Sequence Changes in a 65-Residue Minibinder Against the Transcriptional Repressor AllR

The target is AllR, a bacterial transcriptional repressor of the helix-turn-helix type, and the binder is a minibinder of 65 residues. Every structure and every verdict on binding in this section comes from calculation, and none from experiment.

Target sequence (AllR): MSKRILSVDKAVSILGCFSQHEELGITDIVNLSGLQKSTVYDLVNTLHLNGMLEQNLKTKKYQLGIKLFEFGCLYGKRNTLKKRAESECLTLAQYYTATVHLATHDSGEVIYIDKYEDPQAKVSYSHIGKRAPMTCTGVGKAMLAFLGTEYLEKYIYSQPFPRETEKSILSKHELEESIKQIKSRGYATDYEEIIPGVHCVAAPIFNIAGNVIASISISCFAQFITLQNEEQIGAVVKQAAHNISRGLT

Starting binder sequence: MKKELVFDLNSPSYKALKKAVEEGDIEKGKVFKVLNENGVPVKYRVSEIYEDEDGNEKLRLVRVD

This is the structural model for those sequences.
Amino acid sequence: MSKRILSVDKAVSILGCFSQHEELGITDIVNLSGLQKSTVYDLVNTLHLNGMLEQNLKTKKYQLGIKLFEFGCLYGKRNTLKKRAESECLTLAQYYTATVHLATHDSGEVIYIDKYEDPQAKVSYSHIGKRAPMTCTGVGKAMLAFLGTEYLEKYIYSQPFPRETEKSILSKHELEESIKQIKSRGYATDYEEIIPGVHCVAAPIFNIAGNVIASISISCFAQFITLQNEEQIGAVVKQAAHNISRGLT
Amino acid sequence: MKKELVFDLNSPSYKALKKAVEEGDIEKGKVFKVLNENGVPVKYRVSEIYEDEDGNEKLRLVRVD
């Protein structure tokens, strides 16, 4: 195992403070990070000099810097999954007048990498670049069903299950029953598990090696995806996921 | 598929629809798609947003032919 460099960890932690805050002063960063003020000064200055933070000259507060945008754009341009998925996602969103998400996973969390939404069917706000729980999202459960026992033990069962709603899955037993169902039918459902009043259907996307790498979903008002129509909607989402998977190398 | 649908916005499962009405994203005259029992989109128009005699907020939809 390589040696962990604490000053790098601290710099990353400081950048993380901006996840919920557009601008922060030094004192705000001290309070959020728990680091000593002298350490924050040095790291913020270094991040600023490297373009990872920018400073408002009037307020002296900081915001995320342009270099992070450059890295994000390079990452996005090199992501063949996003390119391959675009037409399938647009087709679903237009046909259903629904929110369509493309998501991947990282260390036991969902990361939304693309979103297609009709303004009239707005059921959630933007999640691109945001993380979400895997156990109570359709996109997350669709991936968990195929990630294997070692992944579940390392990232999911090692922590309490998040309660986002009264419907969230809160136990290993419930999740494993959901996984069995997803493996059998090829799609996951989220019936108000992440957001009250919202239902989702999701299906996994596999690379050429057969590993699950992402998932695609539709999300609607709960009244639009019901037990009566779920199987037909599931089949459509599965086909979209299959078409995307087939286009990957 | 029914020609008319009435949704009870005070019901817990309608929270997302209620929020959309409150924010102005759904209003009288707007058309949107409801999925039928076969998952096929069917167009409905919002004909009325009202309170019934018991004070329950309702959303009435009429199918667009």

The starting design sits on a patch of the target built around Phe221, Gln223 and Phe224, with Tyr95 and Tyr96 to one side and Lys122 to another. Its first helix lays Ala16, Leu17 and Ala20 against target Phe221, and Leu17 also touches Gln223. In the loop that follows, Ile26 packs on Phe221 and Asp25 forms a salt bridge with Lys122. The second strand contributes Phe32, Val34 and Leu35, all against Phe224, while Lys33 hydrogen-bonds to the backbone of Gln94 and Tyr95. Phe7 on the first strand also meets Phe224, and Pro41 on the third strand rests on Tyr95 and Tyr96. Each design below is compared with the template, the best design found up to that point; the starting design is the first template.

1. The first design carries two mutations, Ser13→Asn and Asn36→His, and is a poorer predicted binder than the template, which is retained. In the template, both positions hold the target through their own backbone: Ser13, in the loop before the helix, bonds to Gln223, and Asn36, on the second strand, bonds to Asn229. Neither new side chain is placed with confidence. The larger residues may disturb these backbone contacts, but the model does not show how, and the two effects cannot be separated.

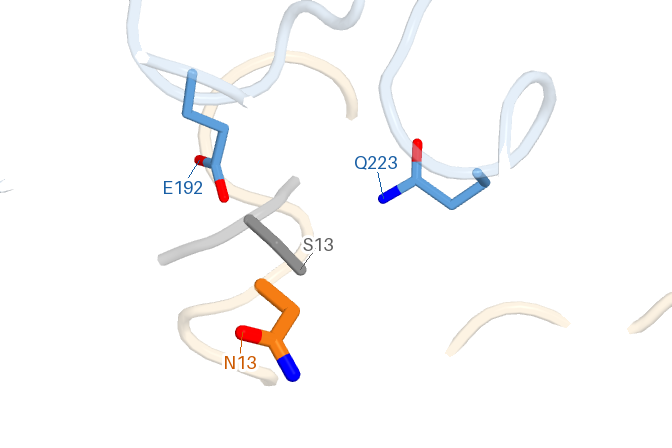
Close-up of Ser13→Asn, with the old side chain in gray, the new one in orange and target residues Glu192 and Gln223 in blue. In every panel, a dashed line is a polar contact in that particular model; the text goes by what most predictions agree on, which may be fewer bonds.

2. Glu23→Lys and Lys33→Glu are made together, and the calculation strongly disfavors the pair; the template stands. Glu23, on the helix, has no steady contact with the target. Lys33, on the second strand, hydrogen-bonds through its side chain to the backbone of target Gln94 and Tyr95 and packs on Thr97. Glutamate reverses the charge at this position and probably cannot replace lysine's bonds, although its position in the model is uncertain.

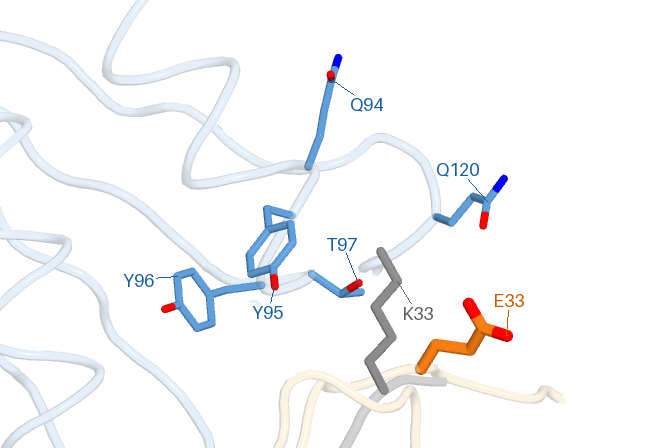
Close-up of Lys33→Glu, with target residues Gln94, Tyr95, Tyr96, Thr97 and Gln120.

3. The single mutation Ile26→Phe is predicted to be deleterious, so isoleucine is kept. Ile26 lies in the loop after the helix and packs on target Phe221. Phenylalanine is also hydrophobic, so a loss of greasy character is not the issue; its larger, flat ring may simply fit less well. That remains tentative, because the new side chain has no reliable placement.

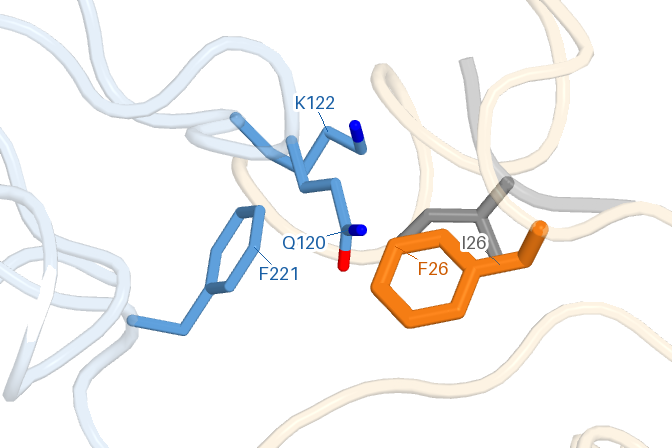
Close-up of Ile26→Phe, with target residues Gln120, Lys122 and Phe221.

4. Leu17→Met, again a single mutation, is expected to give a much stronger binder, and it is carried forward into a new template. Leu17, on the helix, packs on target Phe221 and Gln223. Met17 keeps Phe221 and adds Phe224, while Ser13 gains a hydrogen bond to Gln223. Methionine's long, flexible, nonpolar side chain plausibly suits a site between two aromatic rings.

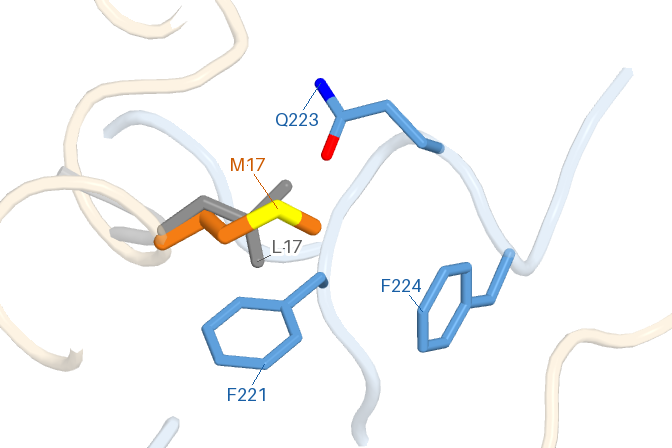
Close-up of Leu17→Met, with target residues Phe221, Gln223 and Phe224.

5. With Glu37→Pro and Pro41→Ser, the design is predicted to be a far weaker binder, and the template is unchanged. Glu37, in the loop after the second strand, only grazes target Gln228, Asn229 and Gln232; Pro37 forms a backbone hydrogen bond to Gln232. On the third strand, Pro41 packs on Tyr95 and Tyr96, whereas Ser41 makes only slight contact with Tyr95. Serine is small and polar, which may explain the lost packing. Elsewhere, some contacts are gained, but Ser13 loses its bond to Gln223, Lys33 its bond to Tyr95, and Leu35 its packing on Phe224. The pair cannot be untangled.

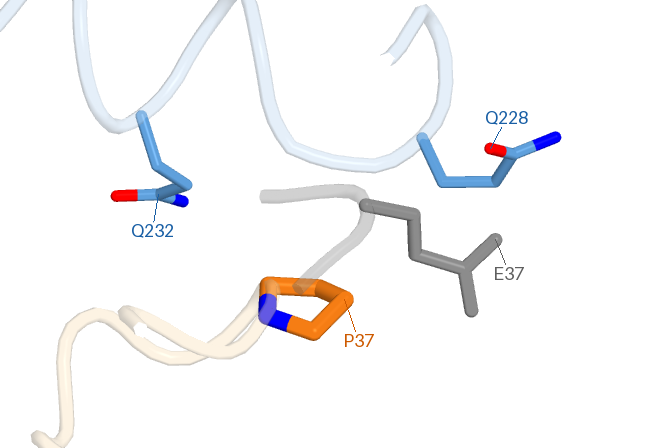
Close-up of Glu37→Pro, with the old binder laid onto the new pose and target residues Gln228 and Gln232.

6. Lys33→Arg, made alone, is predicted to be strongly deleterious, and lysine stays. The side-chain bonds from Lys33 to the backbone of Gln94 and Tyr95 disappear; Arg33 instead bonds to Thr97 through its own backbone. Since arginine is also positively charged, charge alone does not seem to be enough here, and the bulkier head group may not fit where lysine's does. Leu35 also loses Phe224, and Lys15 loses Pro196.

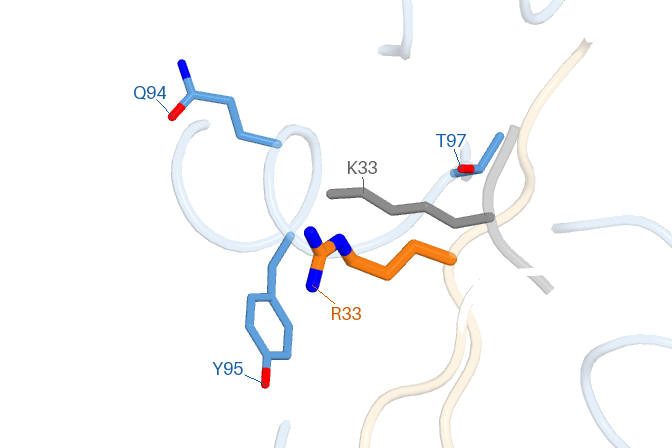
Close-up of Lys33→Arg, with target residues Gln94, Tyr95 and Thr97.

7. Asp25→Arg and Leu35→Ile together give a better predicted binder, and both pass into the template. Asp25, in the loop after the helix, packs on target Lys122. Arg25 still does so and adds a side-chain hydrogen bond to that residue's backbone, which may offset the meeting of two positive charges. On the second strand, Ile35 keeps leucine's contacts with Tyr96, Phe224 and Ile233, so the contacts show no separate benefit from that change. How much each mutation contributes is unknown.

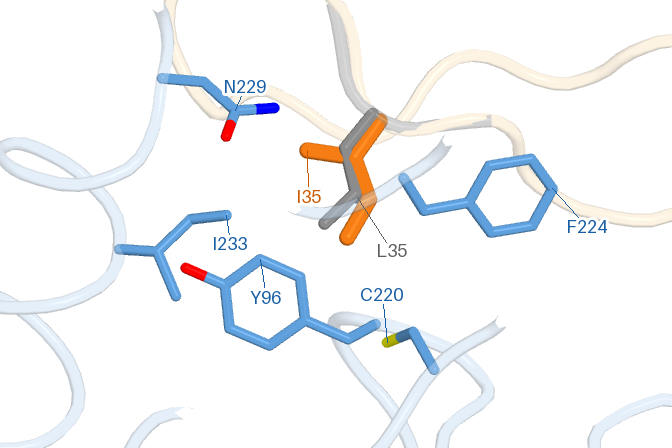
Close-up of Leu35→Ile, with target residues Tyr96, Cys220, Phe224, Asn229 and Ile233.

8. Tyr14→Arg is combined with Met17→Leu, which restores the original helix residue, and the calculation disfavors the result by a wide margin. The template keeps Tyr14 and Met17. Arg14, in the loop before the helix, still packs on target Gln223, as tyrosine does. Leu17 holds Phe221 and Gln223 but gives up Phe224, and Ser13 loses its hydrogen bond to Gln223. The shorter reach of leucine is a likely part of the cause, in line with the fourth design, but the share due to Arg14 is not isolated.

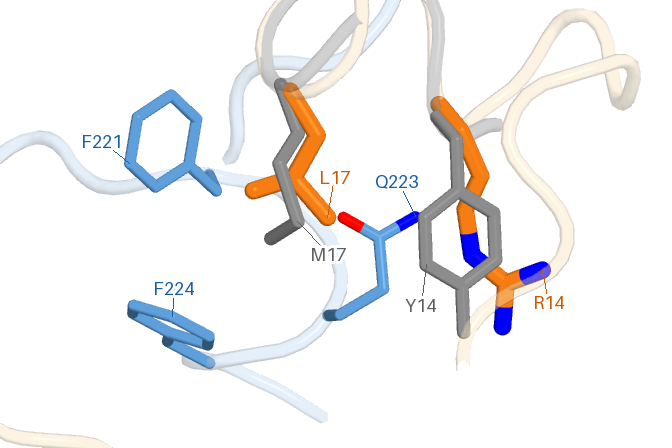
Close-up of Met17→Leu and Tyr14→Arg, with target residues Phe221, Gln223 and Phe224.

9. Tyr14→Asn and Phe32→Met are predicted to be beneficial as a pair, and both are carried forward. Asn14 packs on target Gln223 as tyrosine did and also hydrogen-bonds to it, a natural match between two polar amide side chains. Met32, on the second strand, maintains the packing on Phe224. Phe7 now reaches Gln223 as well, while the backbone bond from Ser13 to that residue is lost. Neither mutation can claim the gain alone.

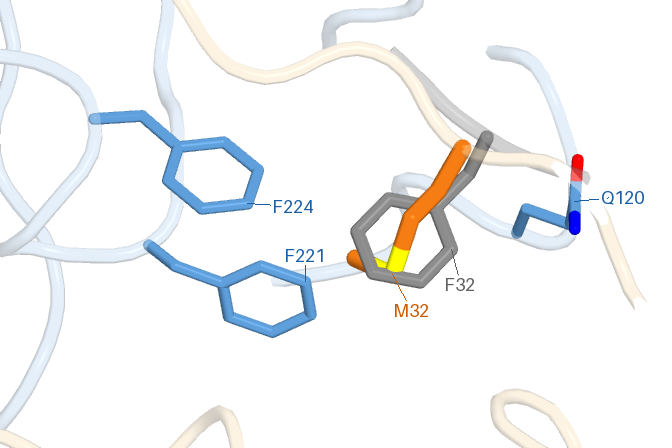
Close-up of Phe32→Met, with target residues Gln120, Phe221 and Phe224.

10. Glu27→Gln and Asn38→Ser are predicted to be neutral together, and the template is left as it is. Residue 27, in the loop before the second strand, has no steady contact with the target in either form. Asn38, in the loop after that strand, lightly touches Asn229 and Gln232, and Ser38 touches only Gln232. Glu37 begins to pack on Gln228. With so little contact at either site, a small effect is unsurprising.

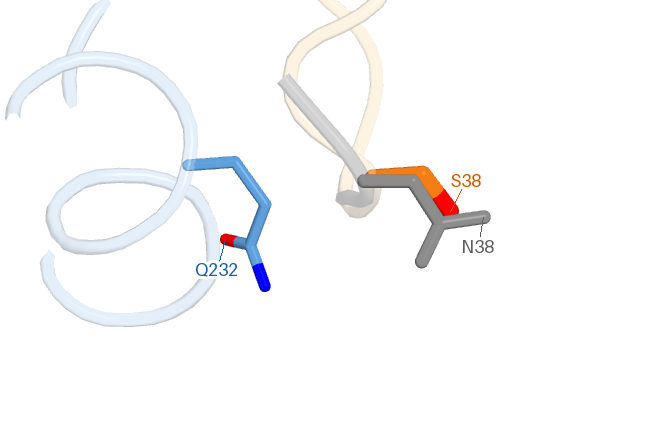
Close-up of Asn38→Ser, with target residue Gln232.

11. For Met1→Gly and Ser11→Tyr, the calculation again finds essentially no change, and neither is adopted. Both positions lie in loops without steady contact with the target, before and after mutation. Even a large aromatic residue at position 11 finds nothing to pack on, which fits the neutral prediction.

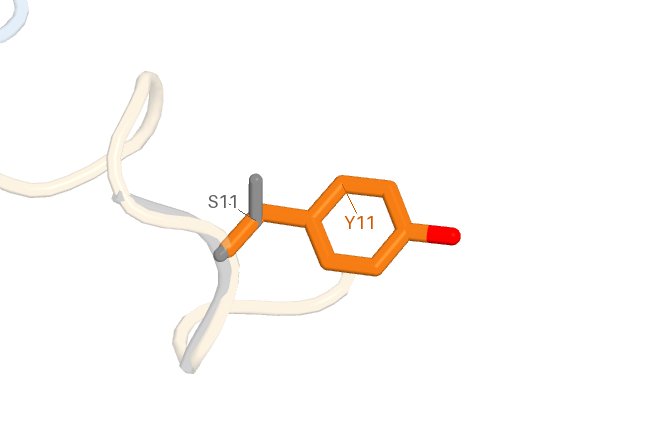
Close-up of Ser11→Tyr, with no target residue near enough to be drawn.

12. Arg25→Leu and Lys33→Glu make a far poorer predicted binder, and the template keeps Arg25 and Lys33. Leu25 still packs on target Lys122 but, being nonpolar, cannot supply arginine's side-chain hydrogen bond. Glu33 bonds to Thr97 and packs on it, yet the bonds to the backbone of Gln94 and Tyr95 are gone. New contacts from Met32 to Phe221 and from Gly39 to Tyr96 do not make up for this in the prediction. The two losses occur together, so their weights are unknown.

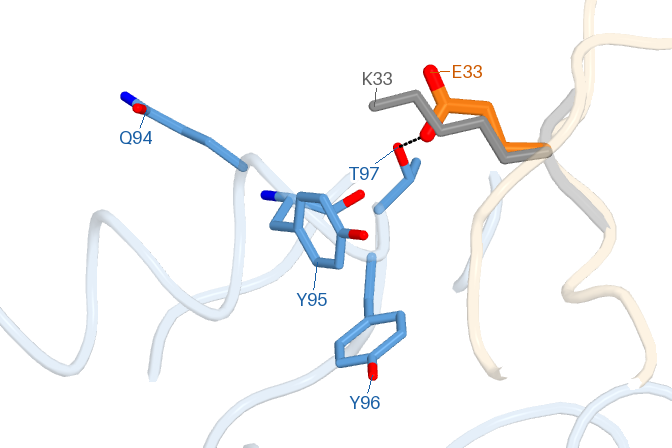
Close-up of Lys33→Glu, with target residues Gln94, Tyr95, Tyr96 and Thr97.

13. Lys33→Tyr and Val34→Leu, neighbors on the second strand, are predicted to be strongly deleterious together and are not kept. Tyr33 merely brushes target Thr97 and Phe224 and makes neither of lysine's backbone bonds, as might be expected without its charged amine. Leu34 packs on Phe224 just as valine does. Phe7 and Ile35, however, both lose Phe224, and Asn14 loses its bond to Gln223. Whether Leu34 contributes to this wider loosening is unclear.

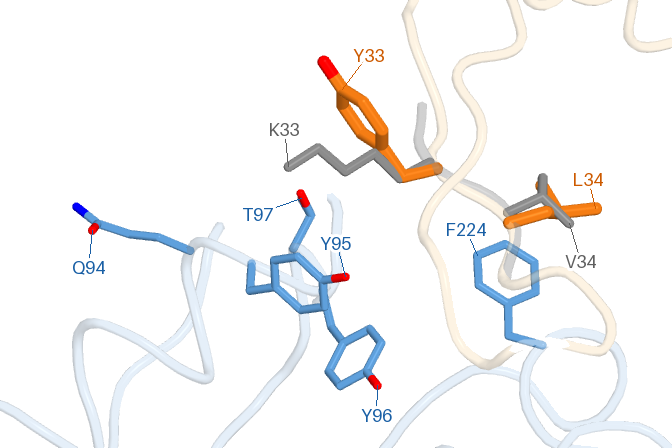
Close-up of Lys33→Tyr and Val34→Leu, with target residues Gln94, Tyr95, Tyr96, Thr97 and Phe224.

14. The pair Ala16→Gly and Asn36→Phe is expected to be a much weaker binder, so the template persists. Ala16, on the helix, packs on target Gly197 and Phe221; Gly16, with no side chain, only skims them and Pro196. On the second strand, Asn36 bonds to Asn229 through its backbone, and Phe36 leaves just a faint contact there. Phe7 also loses Phe224. The missing methyl group may matter, but the pairing hides its share.

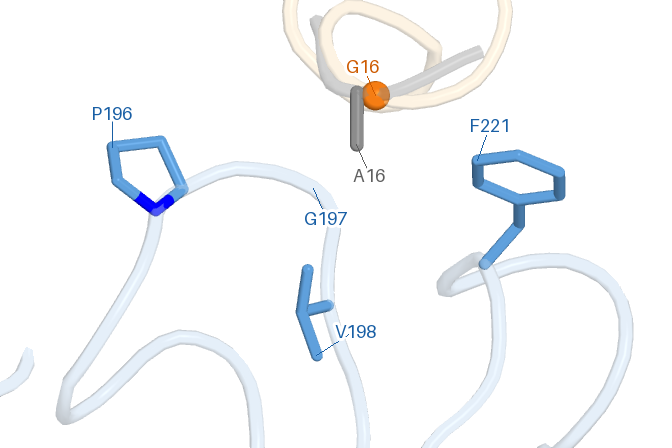
Close-up of Ala16→Gly, with target residues Pro196, Gly197, Val198 and Phe221.

15. Phe7→Leu and Pro41→Glu are heavily disfavored by the calculation when combined, and neither is retained. Phe7, on the first strand, packs on target Gln223 and Phe224; Leu7 keeps only the former. Pro41 packs on Tyr95 and Tyr96, while Glu41 barely meets Tyr95. A charged side chain is a poor substitute for a nonpolar one against these rings, which may be part of the reason. Ile35 also loses Phe224, and Asn36 its bond to Asn229.

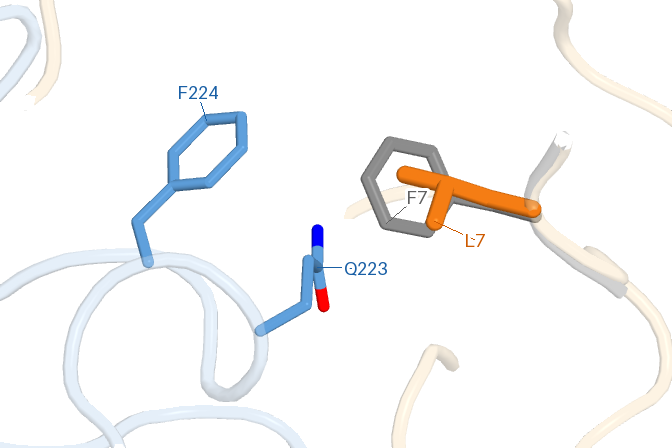
Close-up of Phe7→Leu, with target residues Gln223 and Phe224.

The best design overall is therefore the template set by the ninth design. It differs from the start by Tyr14→Asn, Leu17→Met, Asp25→Arg, Phe32→Met and Leu35→Ile, and is predicted to bind far more strongly.

Best binder sequence: MKKELVFDLNSPSNKAMKKAVEEGRIEKGKVMKVINENGVPVKYRVSEIYEDEDGNEKLRLVRVD

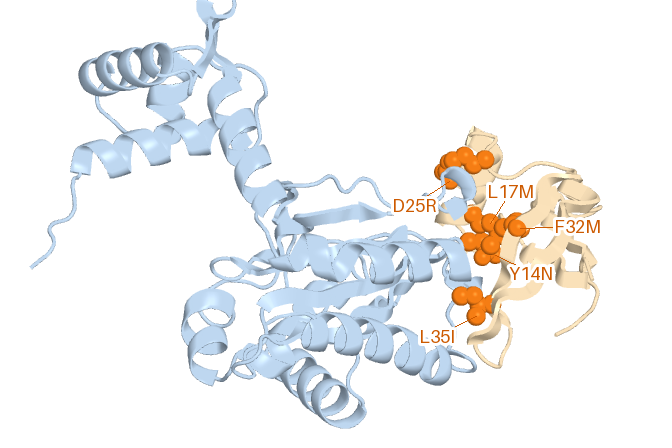
The whole complex of the best design, with the target in pale blue, the binder in pale orange and the side chains that differ from the start shown as orange spheres.

The predictions favor a binder that covers target Phe221 and Phe224 with nonpolar side chains and holds the edges with well-placed hydrogen bonds. The clearest lessons come from mutations made alone. Position 17 favors a long, flexible methionine over leucine, position 26 favors isoleucine over phenylalanine, and position 33 favors lysine over arginine. Glutamate and tyrosine at position 33 also fare badly, though only in pairs, so the lysine that reaches the backbone of Gln94 and Tyr95 is best left alone.

Other preferences are less certain because mutations came together. The calculation supports keeping Phe7 against Phe224, a small alanine at position 16 and a nonpolar proline at position 41 beside Tyr95 and Tyr96. It also favors the pairs Arg25 with Ile35 and Asn14 with Met32, without showing which member matters more. Changes at Ser13 and Asn36, which can bond through their backbones, appear only in disfavored pairs and call for caution. Positions 1, 11, 27 and 38 have little or no contact with the target, and the mutations tried there are predicted to change almost nothing. What to avoid, on this evidence, is replacing Lys33, trimming the nonpolar contacts around the two phenylalanines, or placing polar or charged groups against the tyrosines.